Interviewer: The target is a bacterial orphan protein: MATIQRQLVNLEILAEDLNSLSSGQYEGEQHIRLIEEYKEALEHLSVSAKPETESGFKKRLTTSTLAHVLESKQMIGVHLKLIGYVLTFWDANKKANEILDTNFGESADKRLELLQVKAIRAKAQLKTVAHAMGQADYQKFIDLLNLRDAQWQWNVLLSRY

The starting design is an 80-residue minibinder: MSEEEAKEEAFETLKRLLEEEFPEERAERIAEELLPIIVSDEKIWKRVKKRAKEADTEEGARYLAATLYFLIKLDLKKFQ

Backbone model:
Amino acid sequence: MATIQRQLVNLEILAEDLNSLSSGQYEGEQHIRLIEEYKEALEHLSVSAKPETESGFKKRLTTSTLAHVLESKQMIGVHLKLIGYVLTFWDANKKANEILDTNFGESADKRLELLQVKAIRAKAQLKTVAHAMGQADYQKFIDLLNLRDAQWQWNVLLSRY
Amino acid sequence: MSEEEAKEEAFETLKRLLEEEFPEERAERIAEELLPIIVSDEKIWKRVKKRAKEADTEEGARYLAATLYFLIKLDLKKFQ
Repeated sequence: MATIQRQLVNLEILAEDLNSLSSGQYEGEQHIRLIEEYKEALEHLSVSAKPETESGFKKRLTTSTLAHVLESKQMIGVHLKLIGYVLTFWDANKKANEILDTNFGESADKRLELLQVKAIRAKAQLKTVAHAMGQADYQKFIDLLNLRDAQWQWNVLLSRY
Repeated sequence: MSEEEAKEEAFETLKRLLEEEFPEERAERIAEELLPIIVSDEKIWKRVKKRAKEADTEEGARYLAATLYFLIKLDLKKFQ
């Protein structure tokens, strides 16, 4: 019980930190680090949660910005998948930018193609999960992680879905 | 391949990539705005032009597409 309370407090602090970011910080190193820390904290909570502690979540959730994600282990799992796809997409883009700063070559071209496949796959998986969630629930994910880039917004992300 | 042919190949590849994210008309408009930016940067255009010259093969077309895919990311914010 005390361990779960500490985990919930930690998640609330991370959620507040995510939503305190300024426009100069969006998708920068601090934003990414906070999302990674949030993901780890959410994973810890998911493993630690028991049925009786789920009732405790409901009571605490009436006053928490985390109410949506903590409503069930299923919703926690959905958010963890989405975060994983975002982080994979960002990692592929970071690595591609590093390659584009280096010399040309067939080896570099093949690496860029593999990174493109990885980025496209991650975004396609994210689109599938987002579509299944529906616009309202997906917006709560976007708001919680403070994802401001147009590419993550429903109207751009799912324009072709 | 001439310079104009390389530009046409780069344009069509940009348009195709953008159509995965945008309606056809918007994708074409964005491609029309991006191509001059790419061509005006000597280092970037040299890289893109080389790959456009090889785009008559499946492998070369994929390499061109991969290069342009990541270059688009840098400029998409201008159109949001």

Where do they meet?

Designer: On a mostly helical face of the target. Binder helix 4 lies along target residues from N93 to I120, with helix 3 beside target L100 and D109. All structures and binding changes here are computed predictions, not laboratory measurements.

Interviewer: What does R47→M/Q80→M do to the binder?

Designer: It ranks far lower. In the starting design, R47 on helix 3 hydrogen-bonds to the backbone of target L100, and terminal Q80 touches target A150. Methionine cannot donate that bond, but the variant has no reliable pose and neither mutation is isolated.

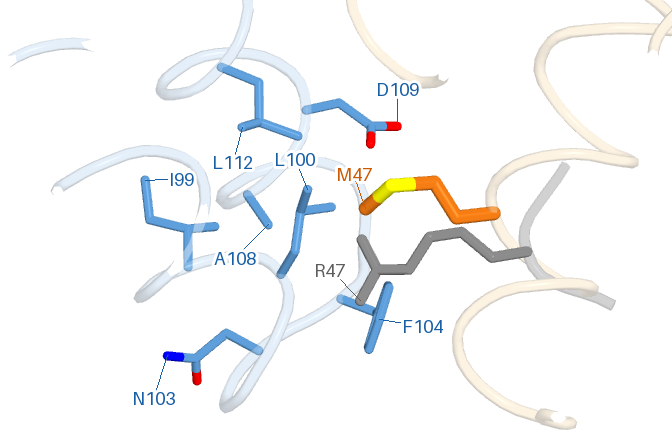
R47→M, old side chain gray and new orange, with target residues including L100 and D109 in blue. Here and below, any dashes link polar atoms that lie close in one sampled model; only those that persist from model to model count as bonds in the text.

Interviewer: And L74→R?

Designer: It ranks higher and becomes the incumbent. This helix 4 leucine has no steady partner, whereas arginine grazes target N97 and D101, a polar, acidic patch that may suit it. The pose also shifts: binder F22 and Q80 gain contacts, while R47 loses its backbone bond.

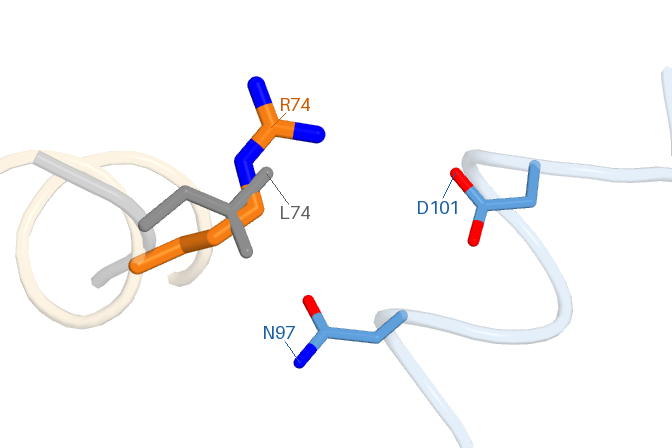
L74→R beside target N97 and D101.

Interviewer: What about F22→L?

Designer: It ranks about level, so F22 stays. This loop residue trades target V156 for L158, and binder R26 gains a bond to the backbone of target Y161, apparently an even exchange.

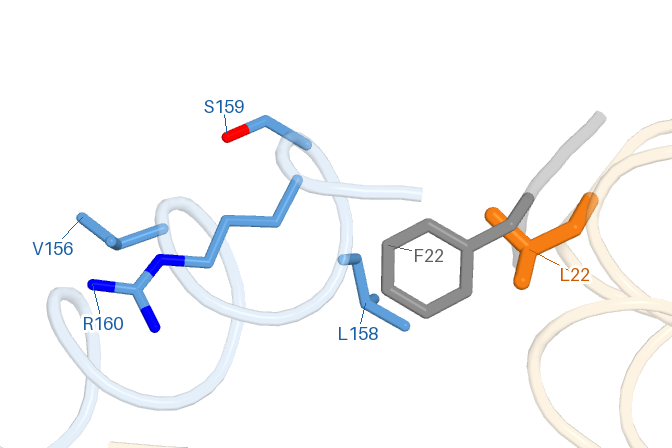
F22→L near target V156 and L158.

Interviewer: How does R62→L fare?

Designer: It is a far poorer predicted binder, with no dependable pose. R62 on helix 4 lies against target E113 and forms a salt bridge with it. Leucine offers no charge, which probably explains the drop.

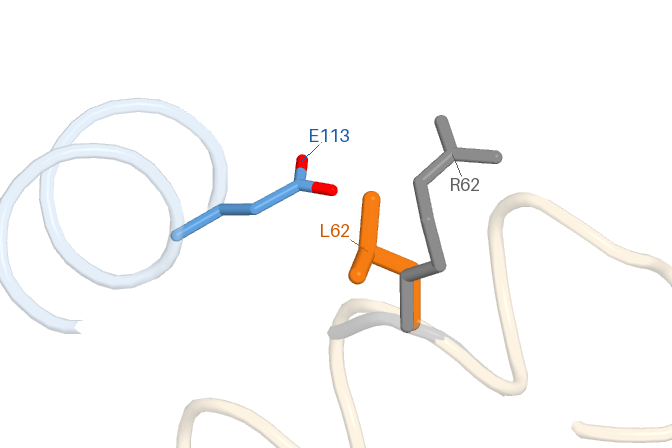
R62→L overlaid on the earlier pose, with target E113.

Interviewer: And P23→G/L64→A/K77→F?

Designer: That ranks far lower and cannot be placed confidently. Phenylalanine removes the charge that pairs K77, on helix 4, with target D149. Binder P23, in a loop, and L64, on helix 4, have no steady target contacts, though replacing them could loosen the fold.

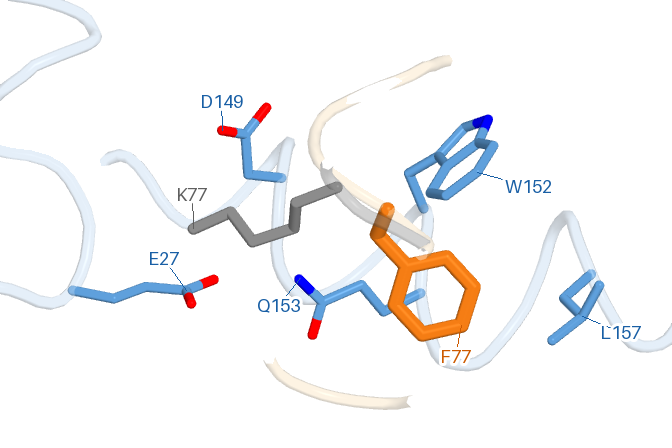
K77→F near target D149, W152 and Q153.

Interviewer: What happens with Y63→S/F70→E/K73→M?

Designer: It is predicted to bind far more weakly, in a different pose. All three sit on helix 4. Serine loses tyrosine's contacts with target D109 and K110. Glutamate leaves the pocket around target A96, L112 and L115, plausibly too hydrophobic for a charge. Methionine gives up a salt bridge to target E27 and meets R6 instead.

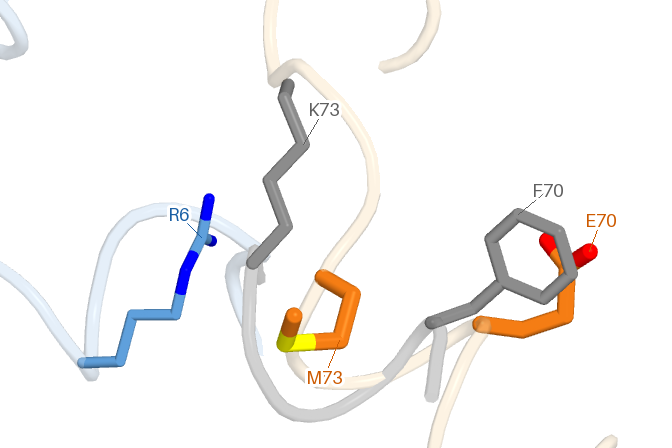
F70→E/K73→M with target R6, the old binder overlaid on the new pose.

Interviewer: And E19→W/K77→T?

Designer: The ranking hardly moves, and the incumbent stays. On helix 1, tryptophan loses a faint contact with target R160. Threonine gives up the bridge to target D149 and brushes W152 and Q153, suggesting that bridge is dispensable.

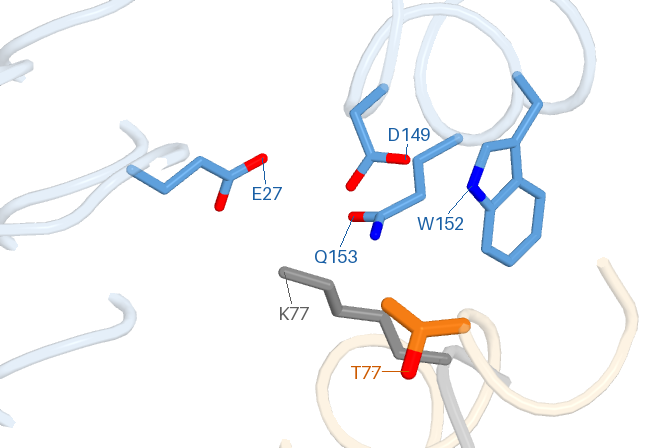
K77→T near target D149, W152 and Q153.

Interviewer: What about R62→E?

Designer: It is computed to be very unfavorable, leaving no reliable pose. An acid replaces the salt-bridge partner of target E113 and probably repels it. Together with the leucine result, this argues for positive charge here.

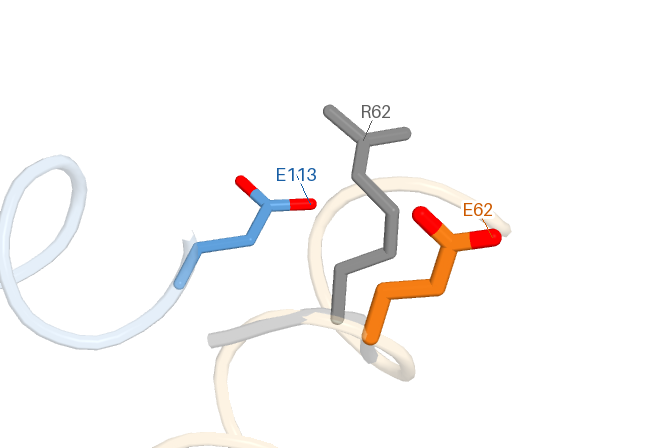
R62→E overlaid on the earlier pose, with target E113.

Interviewer: How does F22→Y/E59→K compare?

Designer: It ranks far higher, and both mutations carry forward. On helix 4, E59 sits near the like charge of target E106; lysine turns that into a salt bridge, and binder Y63 also reaches E106. Tyrosine simply keeps phenylalanine's contact with target V156, so the charge reversal is the likelier cause. Binder K77 and Q80 lose contacts meanwhile.

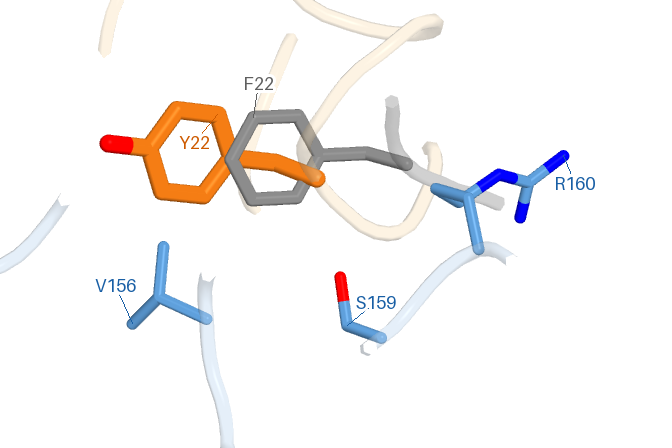
F22→Y near target V156, S159 and R160.

Interviewer: And R26→E/K73→N/F79→V?

Designer: This is a better predicted binder and the new incumbent. K73 rests against target F89 and N93, while the shorter asparagine hydrogen-bonds to N93. That may account for the gain, since positions 26 on helix 2 and 79 on helix 4 have no steady target contacts before or after. However, binder Y22 also picks up target N155.

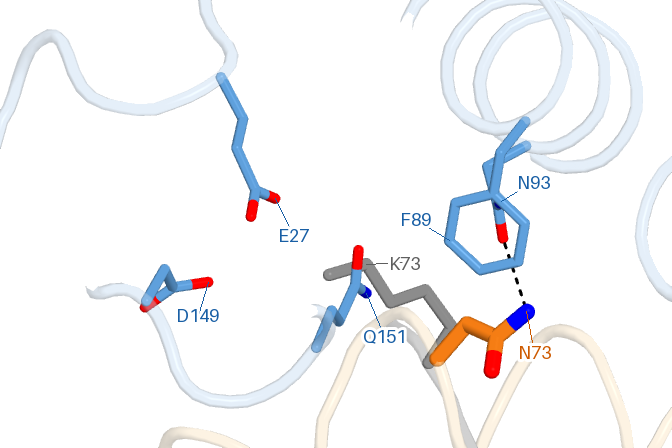
K73→N near target F89 and N93.

Interviewer: What does Y22→F/Q80→L do?

Designer: Predicted binding is about the same, so neither is kept. Without its hydroxyl, residue 22 loses its hydrogen bond and contact with target N155, while the previously unengaged residue 80 skims target W152. The hydroxyl seems to matter little, which supports K59 as the source of the earlier gain.

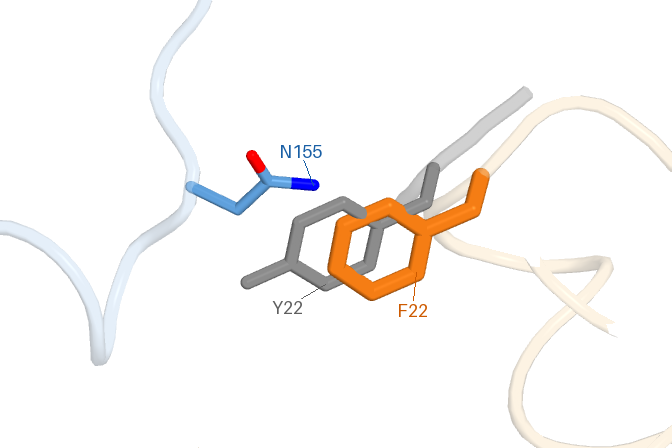
Y22→F beside target N155.

Interviewer: And A66→F?

Designer: It ranks far lower. This helix 4 alanine fits against target L112 and E113; phenylalanine meets E113 and Q116 instead. Binder R47 loses a salt bridge to target D109, and binder R62 no longer lies against E113. Despite new contacts elsewhere, the ring seems too bulky for this tight spot.

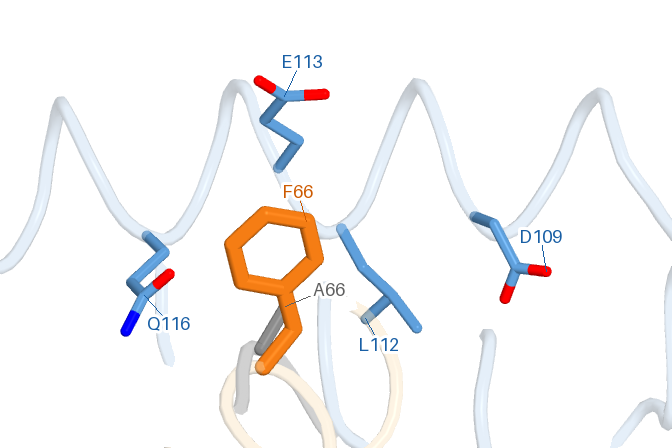
A66→F among target L112, E113 and Q116.

Interviewer: What about Y22→H/Y69→A?

Designer: The pair is predicted to bind far more weakly. Y69 on helix 4 covers target Q116, A119 and I120, but alanine reaches only Q116. Residue 22 moves from target N155 to V156. Since that position tolerates other changes, losing the ring at 69 probably matters more.

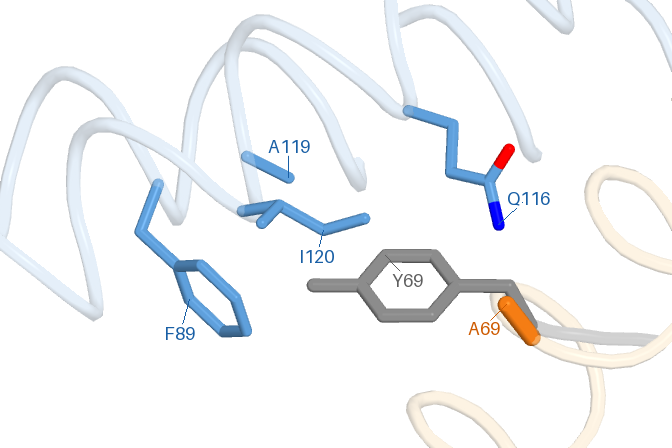
Y69→A near target Q116, A119 and I120.

Interviewer: How does E21→D/F70→T fare?

Designer: It ranks lower. On helix 1, aspartate keeps the salt bridge to target K127 and adds K123. Threonine, though, loses phenylalanine's reach to target L112, L115, Q116 and A119, settling by A96, N97 and L100. An underfilled pocket is the likely cost.

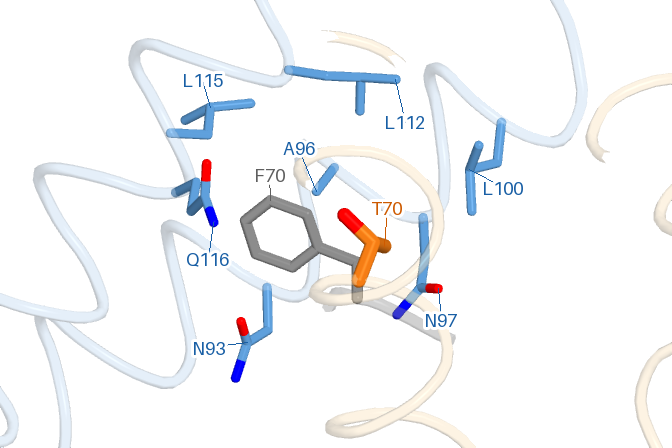
F70→T among target A96, L100, L112 and L115.

Interviewer: And F70→Y/L76→S?

Designer: That is a far poorer predicted binder. Tyrosine keeps most pocket contacts and hydrogen-bonds to the backbone of target L115 and Q116, but burying its hydroxyl may cost more than those bonds repay. Further along helix 4, serine touches target W152 where leucine has no steady partner, yet it could weaken the fold. Either mutation might be responsible.

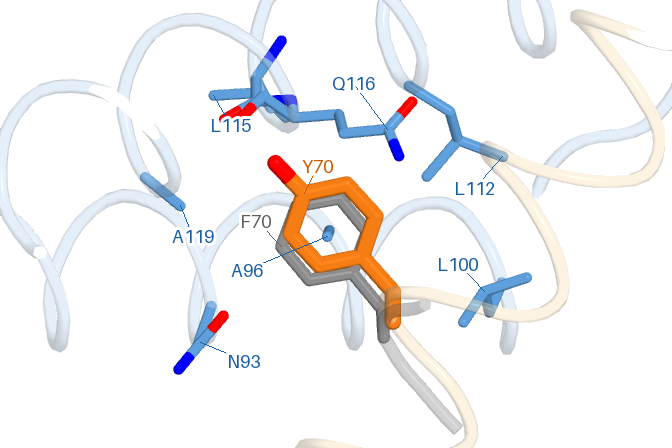
F70→Y among target A96, L115 and Q116.

Interviewer: What happens with R47→M/Y69→Q/Q80→W?

Designer: It is computed to be strongly unfavorable. Methionine keeps target L100 but loses F104, the backbone bond to N103 and the bridge to D109. Glutamine retains only target Q116, and binder Y63 loses contacts too. Tryptophan's new contact with target W152 apparently cannot compensate.

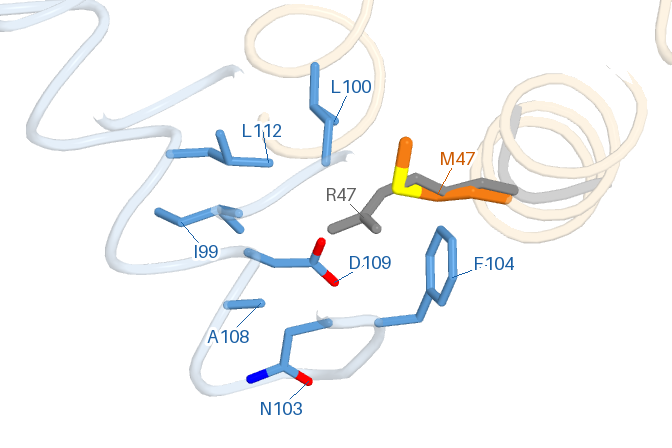
R47→M near target L100, N103, F104 and D109.

Interviewer: Which design ranks highest overall?

Designer: The one carrying F22→Y/R26→E/E59→K/K73→N/L74→R/F79→V, which ranks far above the start and has a confidently predicted interface: MSEEEAKEEAFETLKRLLEEEYPEEEAERIAEELLPIIVSDEKIWKRVKKRAKEADTEKGARYLAATLYFLINRDLKKVQ

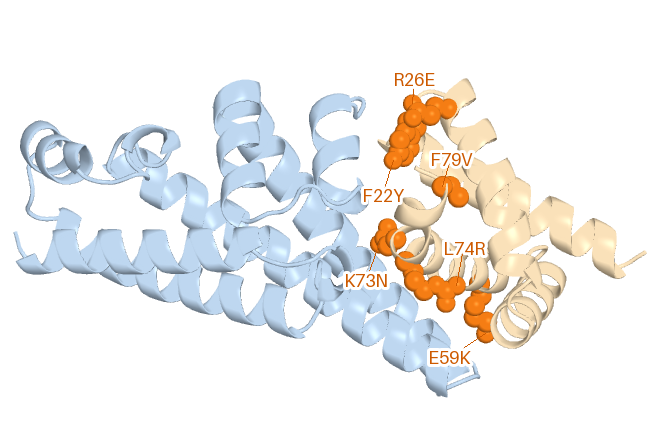
The final complex, target pale blue and binder pale orange, with side chains that differ from the start as orange spheres.

Interviewer: So what does this target want from a binder?

Designer: The predictions favor positive charges facing its acidic stretch: binder K59 opposite target E106, R47 and R51 opposite D109, and R62 opposite E113. Alongside these, they favor binder F70 in the hydrophobic pocket, broad tyrosine rings at 63 and 69, and a small alanine at 66. At the polar edge, binder N73 and R74 appear helpful, while position 22 looks tolerant.

They argue against removing the positive charge at 62 or adding bulk at 66. Less certainly, because those mutations come in combinations, they also disfavor an acid at 59, replacing R47, trimming Y69, or making F70 smaller or more polar.